Target, a heavy metal-binding protein from Actinomycetes (possibly one domain of it): MTHVTFSTTGFTCPSCVKKIEKTVGRLAGVDDVAVMFNANKVRVTFDETAQQADTIARTIADLGYPVTATSRPVAV

Starting nanobody (VHH): QVQLQESGGGLVQAGGSLRLSCAASGSTFGIKRDGWYRQAPGKQRELLASINSNGYAGYADSVKDRFTISRDNAKNTVYLQINSLKPEDTAVYYCNSVRADDEYNREKYWGQGTQVTVSS

Structure prediction before any mutation:
């Protein structure tokens, strides 16, 4: 399992939280999606054998929330 | 402790369907992801479907139109409906549960597997 935090922009209202949780949570191999609205971050835990951080970052960006940074993966 | 027991496998003709069940015993606390994997002879174990901690289901592209994962929290049971089965779906199917009390420690539990054999 891998723990990655994505720094984002474009969080303008709380509806962003549900949208990101739903869309990223529907990716195969995702455990948790924690949207830190006030910090402009999304933390995702996922099975690295079945899912990739780049795919998750693209998914977030495609929803309208550009990803400006990706943390180092942390094994959990 | 958590123990997982799969059931519902067997021999089925191509085009048929099965519903696999994964009954969990022990704690129901801390579920982060429940999932189904399979492993065919000579191949690596592959993730088929998962339900995350928020209840959203995800599917591998190879099965997304034919397989459906669901969870019944009252029965502590996860299901995999597998439809339109093909001979290439022949494999041992494993359920998996990921549990955690905190953000740093994840415990993975695996069932012993159930054989699904699809005849032409």
């Amino acid at each position: 399992m891998t723990h990655v935090t994505f720094s984002t922009t474009g969080f303008t209202c709380p509806s962003c939280v549900k949208k990101i949780e739903k869309t990223v949570g529907r990716l195969a191999g995702v455990d948790d999606v924690a949207v830190m609205f006030n910090a402009n971050k999304v933390r995702v835990t996922f099975d690295e054998t079945a899912q990739q951080a780049d795919t998750i970052a693209r998914t977030i960006a495609d929803l309208g929330y550009p990803v400006t940074a990706t943390s180092r993966p942390v094994a959990v | 402790q958590v123990q997982l027991q799969e059931s519902g496998g067997g021999l089925v003709q191509a085009g048929g369907s099965l519903r696999l069940s994964c009954a969990a015993s022990g704690s129901t606390f801390g579920i982060k992801r429940d999932g189904w994997y399979r492993q065919a002879p000579g191949k690596q174990r592959e993730l088929l479907a998962s339900i995350n901690s928020n209840g959203y289901a995800g599917y591998a592209d190879s099965v997304k139109d034919r397989f459906t994962i669901s969870r019944d929290n009252a029965k502590n049971t996860v299901y995999l409906q597998i439809n339109s089965l093909k001979p290439e779906d022949t494999a041992v199917y494993y359920c998996n549960s990921v549990r955690a009390d905190d953000e740093y420690n994840r415990e993975k539990y695996w069932g012993q597997g159930t054989q699904v054999t699809v005849s032409s």

The site runs from a target helix (E21, K22, G25, R26) through a loop (L27 to V30) into an acidic stretch of strand (D31, D32). Beside these lie strand residues M1, H3, R43, T45 and V76, and loop residues D47 and A50. Numbering is sequential along each chain, not by an antibody scheme.

All structures and binding changes here are computed predictions, not measurements. Each mutant is built on and compared with the baseline, the best design so far.

## Mutant 1: positions 50 and 56

With S to L at position 50 and Y to N at position 56, both in CDR2, predicted binding is greatly reduced. Binder S50 hydrogen-bonds to the backbone of target G29, while binder Y56 rests against the helix at E21, K22, G25 and R26. Leucine lacks the hydroxyl and asparagine the broad ring, so either could explain why no reliable pose emerges.

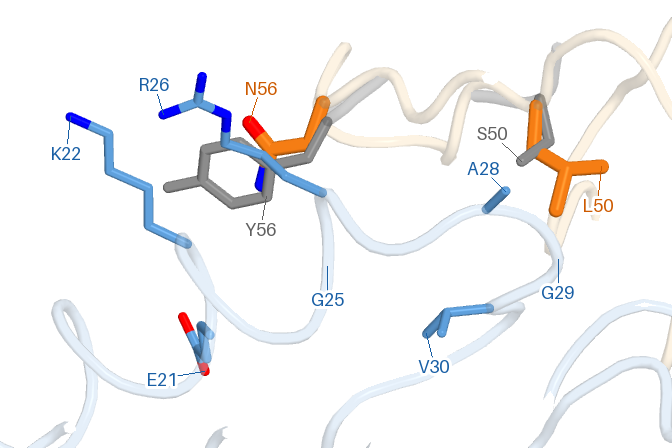
Y56N and S50L laid onto the baseline pose near target E21, K22, G25, R26 and G29, with old side chains gray, new ones orange and target residues blue. The close-ups each come from a single predicted structure, whose polar contacts are dashed; a bond that most other predictions lack is treated as absent in the text.

## Mutant 2: position 56

Y to E at position 56 makes the modelled interaction much weaker, leaving the pose uncertain. Glutamate might seem a good partner for target K22 and R26, but E21 is also close. This patch probably rewards a flat ring over a charge.

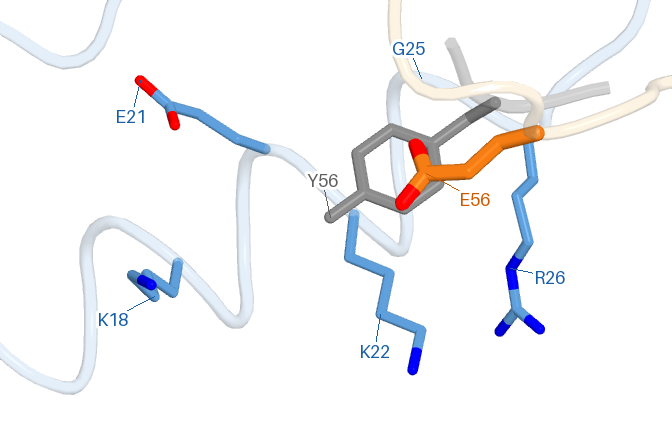
Y56E beside target K18, E21, K22, G25 and R26.

## Mutant 3: positions 56 and 58

Combining Y to M at position 56 with G to E at position 58 is predicted to destabilize the complex severely. No dependable pose results. Methionine may cover the helix less well than tyrosine, and binder G58, which just grazes target R26, L27 and A28, may have no room for a side chain.

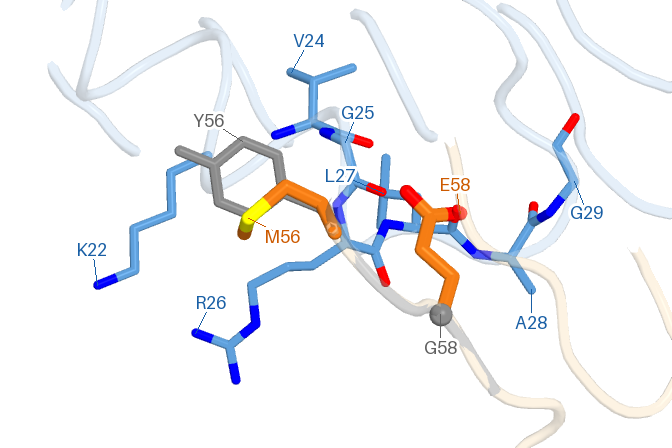
Y56M and G58E laid onto the baseline pose near target K22, G25, R26, L27 and A28.

## Mutant 4: positions 29 and 32

In CDR1, F to S at position 29 and K to N at position 32 together improve predicted binding. Binder K32 lay against target D31, but neither new residue makes a lasting contact, nor did F29.

Elsewhere, binder N52 gains a hydrogen bond to the target G25 backbone, and binder E103 meets and hydrogen-bonds to target H3. Binder R33 and S50 lose their contacts with target G29, and binder L47 leaves target A28. The benefit may be indirect and cannot be assigned to either replacement. Both carry into the new baseline.

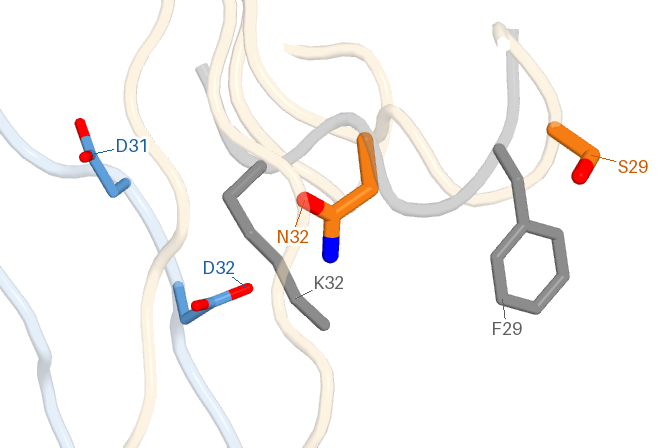
K32N and F29S with target D31 and D32.

## Mutant 5: positions 53 and 106

S to A at position 53 plus R to K at position 106 is far inferior by the score, with no trustworthy pose. Binder S53 hydrogen-bonds to target D31 and D32, and alanine can keep only bonds made through the main chain. In CDR3, R106 forms a salt bridge with target D32, hydrogen-bonds to T45 and touches V76. Lysine keeps the charge but has fewer hydrogen-bond donors. Either loss could matter.

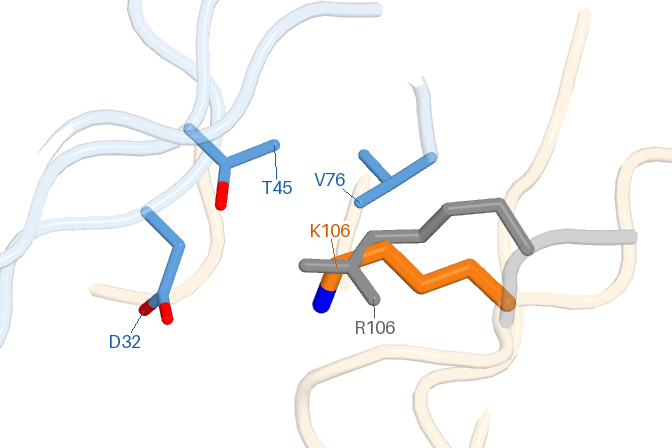
R106K near target D32, T45 and V76.

## Mutant 6: positions 52 and 59

Predicted binding drops sharply with N to L at position 52 and Y to R at position 59, and the nanobody cannot be placed reliably. Binder N52 touches target D31 and hydrogen-bonds to the G25 backbone, which a leucine side chain cannot do. Binder Y59 only skims target R26 and A28, though it might support CDR2.

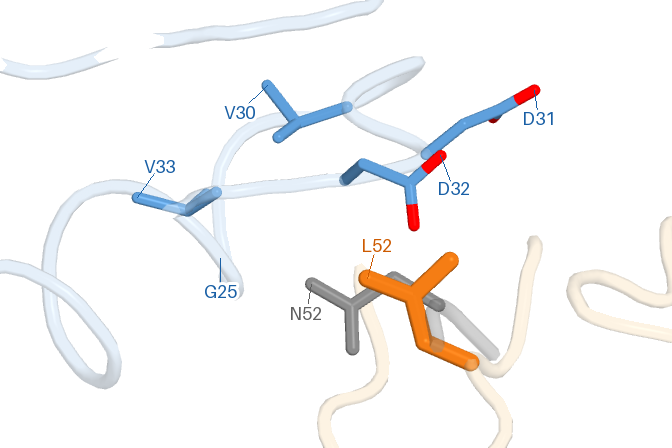
N52L laid onto the baseline pose near target G25, V30, D31 and D32.

## Mutant 7: position 56

Y to W at position 56 greatly reduces predicted binding. No convincing pose replaces the tyrosine's fit against the target helix, so aromaticity alone seems insufficient. Tyrosine's size and shape probably suit the shallow spot at target G25, and its hydroxyl may suit the charged surroundings.

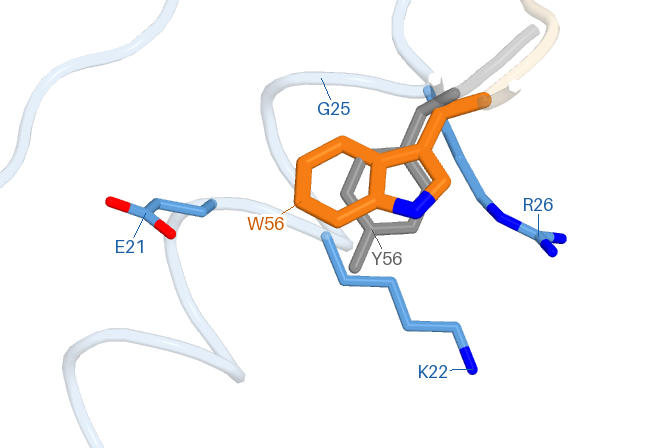
Y56W against target E21, K22, G25 and R26.

## Mutant 8: positions 52 and 59

The modelled interaction gets much weaker with N to D at position 52 and Y to F at position 59, and the pose is unresolved. Aspartate loses the amide donor available to the target G25 backbone and brings negative charge beside D31. That seems likelier to hurt than losing the hydroxyl of peripheral binder Y59, but the two are not separated.

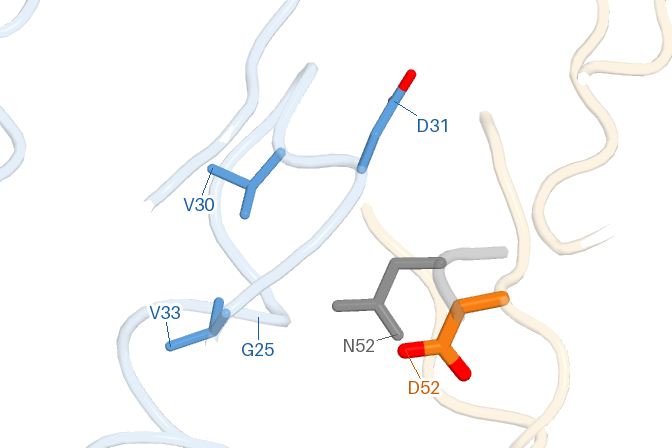
N52D laid onto the baseline pose near target G25, V30, D31 and V33.

## Mutant 9: position 33

R to S at position 33, in CDR1, is predicted to stabilize the complex. The arginine's salt bridge with target D31 gives way to a serine hydrogen bond, still in close contact. Binder N32 now bonds to D31 too, binder L47 returns to target A28, and binder S50 regains the G29 backbone. The bond from binder N52 to target G25 goes, as do the contacts between binder E103 and target H3.

A short polar residue plausibly lets its neighbours settle around the aspartate better. S33 joins the baseline.

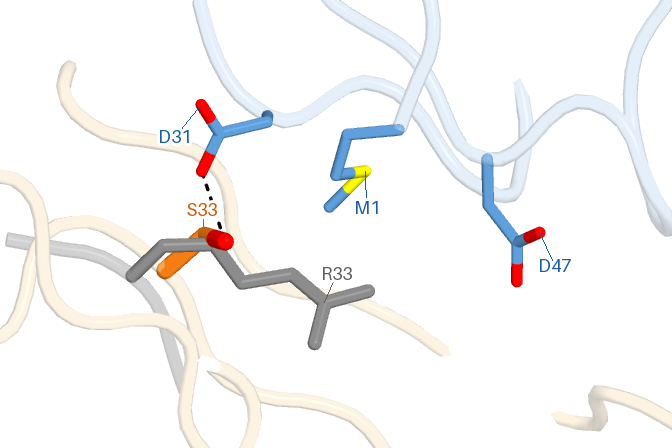
R33S with target M1, D31 and D47.

## Mutant 10: positions 33 and 59

Pairing S to H at position 33 with Y to W at position 59 reduces predicted binding heavily and yields no credible pose. Histidine may crowd the place where serine bonds to target D31. The larger ring at binder position 59, on the fringe near target R26 and A28, could also contribute.

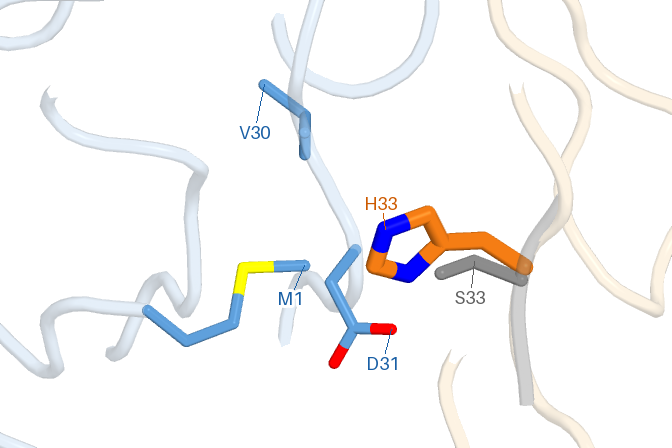
S33H laid onto the baseline pose near target M1, V30 and D31.

## Mutant 11: position 50

S to G at position 50 leaves the design far inferior by the score, without a secure pose. The hydroxyl that bonds to the target G29 backbone is gone, and glycine may also loosen the binder's strand. That bond is absent in mutant 4, so it may not be the whole explanation.

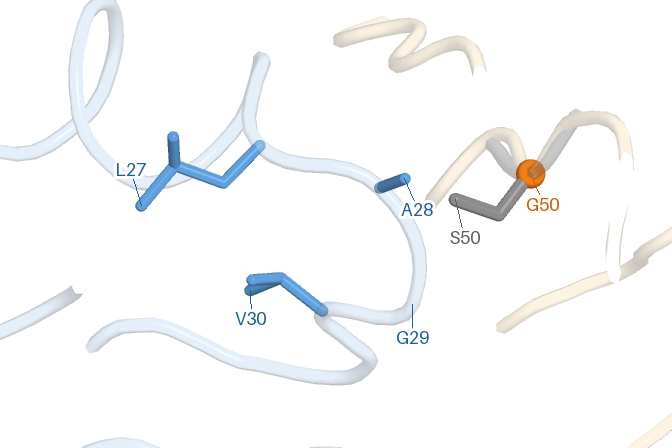
S50G laid onto the baseline pose near target L27, A28, G29 and V30.

## Mutant 12: position 103

Predicted binding is essentially unchanged by E to Y at position 103, in CDR3. Glutamate forms a salt bridge with target R43, whereas tyrosine lies against R43 and H3 and hydrogen-bonds to H3 through its own backbone. The trade appears even, and the baseline keeps E103.

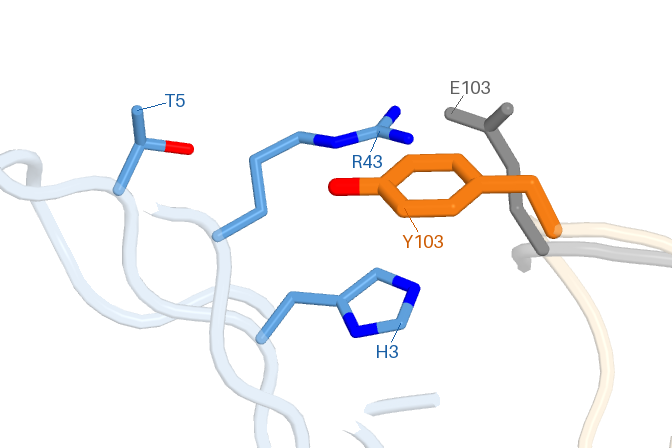
E103Y near target H3, T5 and R43.

## Mutant 13: position 106

R to Q at position 106 is predicted to destabilize the complex strongly, and the pose becomes unreliable. In this baseline, the arginine lies along target M1 and V76 and forms a salt bridge with D31. Shorter, neutral glutamine probably lacks both the reach and the charge for that job.

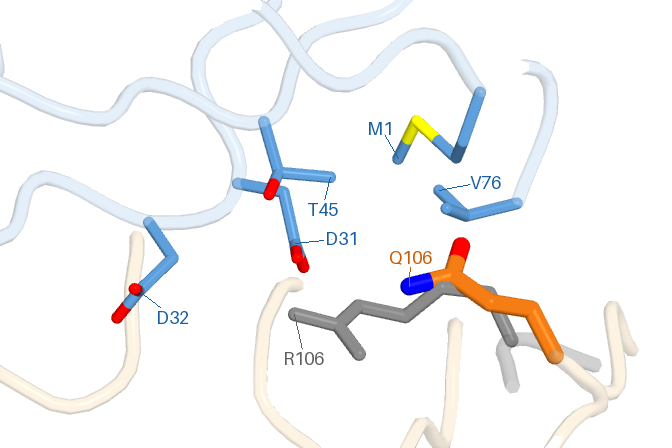
R106Q laid onto the baseline pose near target M1, D31, D32, T45 and V76.

## Mutant 14: position 107

With E to R at position 107, the modelled interaction gets stronger. Neither side chain makes a persistent target contact, and the only gain is a hydrogen bond from binder N32 to the target D31 backbone. The contacts explain little here, though the charge reversal might suit the acidic site or alter CDR3's shape. R107 is carried forward.

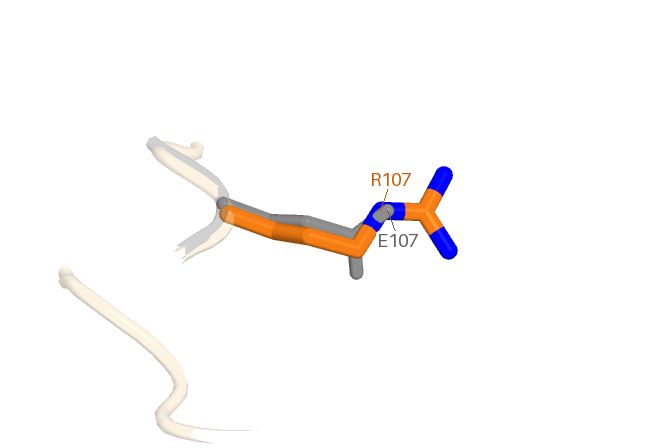
E107R, with no target residue close enough to be drawn.

## Mutant 15: positions 53 and 108

S to H at position 53 with K to R at position 108 greatly reduces predicted binding. Histidine still touches and bonds to target D32 but loses serine's bonds to the D31 backbone, including the main-chain pairing. Binder residue 108 swaps contact with target M1 for a salt bridge with D47. Binder N32 also loses a bond to target D31, and binder R106 leaves M1. The new salt bridge apparently cannot offset these losses, though neither replacement is tested alone.

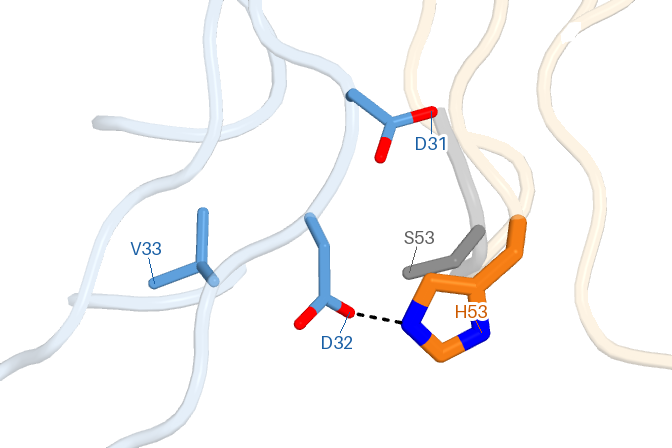
S53H beside target D31, D32 and V33.

## Mutant 16: positions 50 and 98

S to W at position 50 and V to Y at position 98 make the modelled interaction far weaker, with no well-defined pose. Tryptophan may be too bulky where serine meets the target G29 backbone, and tyrosine may overfill the spot where binder V98, in CDR3, touches target M1.

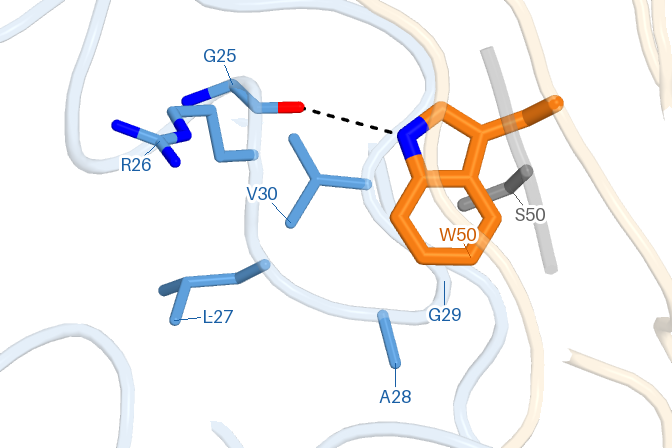
S50W laid onto the baseline pose near target G25, R26, A28, G29 and V30.

## What this target wants

The best design is mutant 14, which carries F29S, K32N, R33S and E107R. Its predicted binding is greatly improved over the start, and its interface is modelled with confidence.

Final sequence: QVQLQESGGGLVQAGGSLRLSCAASGSTSGINSDGWYRQAPGKQRELLASINSNGYAGYADSVKDRFTISRDNAKNTVYLQINSLKPEDTAVYYCNSVRADDEYNRRKYWGQGTQVTVSS

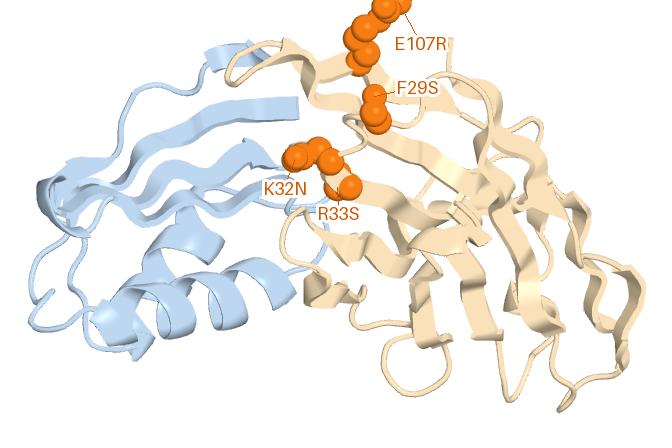
The whole final complex, target pale blue and binder pale orange, with side chains that differ from the start as orange spheres.

The predictions favor small polar residues around target D31 and D32: binder N32, S33, N52 and S53, with a long, positive R106 reaching D31. They also favor serine at binder position 50 for the target loop backbone, and tyrosine at 56 for the helix. Single replacements support S33, S50, Y56, R106 and the non-contacting R107, while the evidence for N32, N52 and S53 comes from contacts and paired changes.

Around this core, binder V98, R106 and K108 meet target M1, and binder Y104 meets H3. In the framework, Y37 bonds to target D47 and L47 rests against A28 and A50. Binder position 103 accepts glutamate or tyrosine beside target R43.

The predictions argue against replacing Y56, removing the S50 side chain or neutralizing R106 and, less directly, against adding bulk at binder positions 33, 50 and 53. An extra salt bridge is a poor guide here, since preserving the close hydrogen-bond network around target D31 appears to matter more.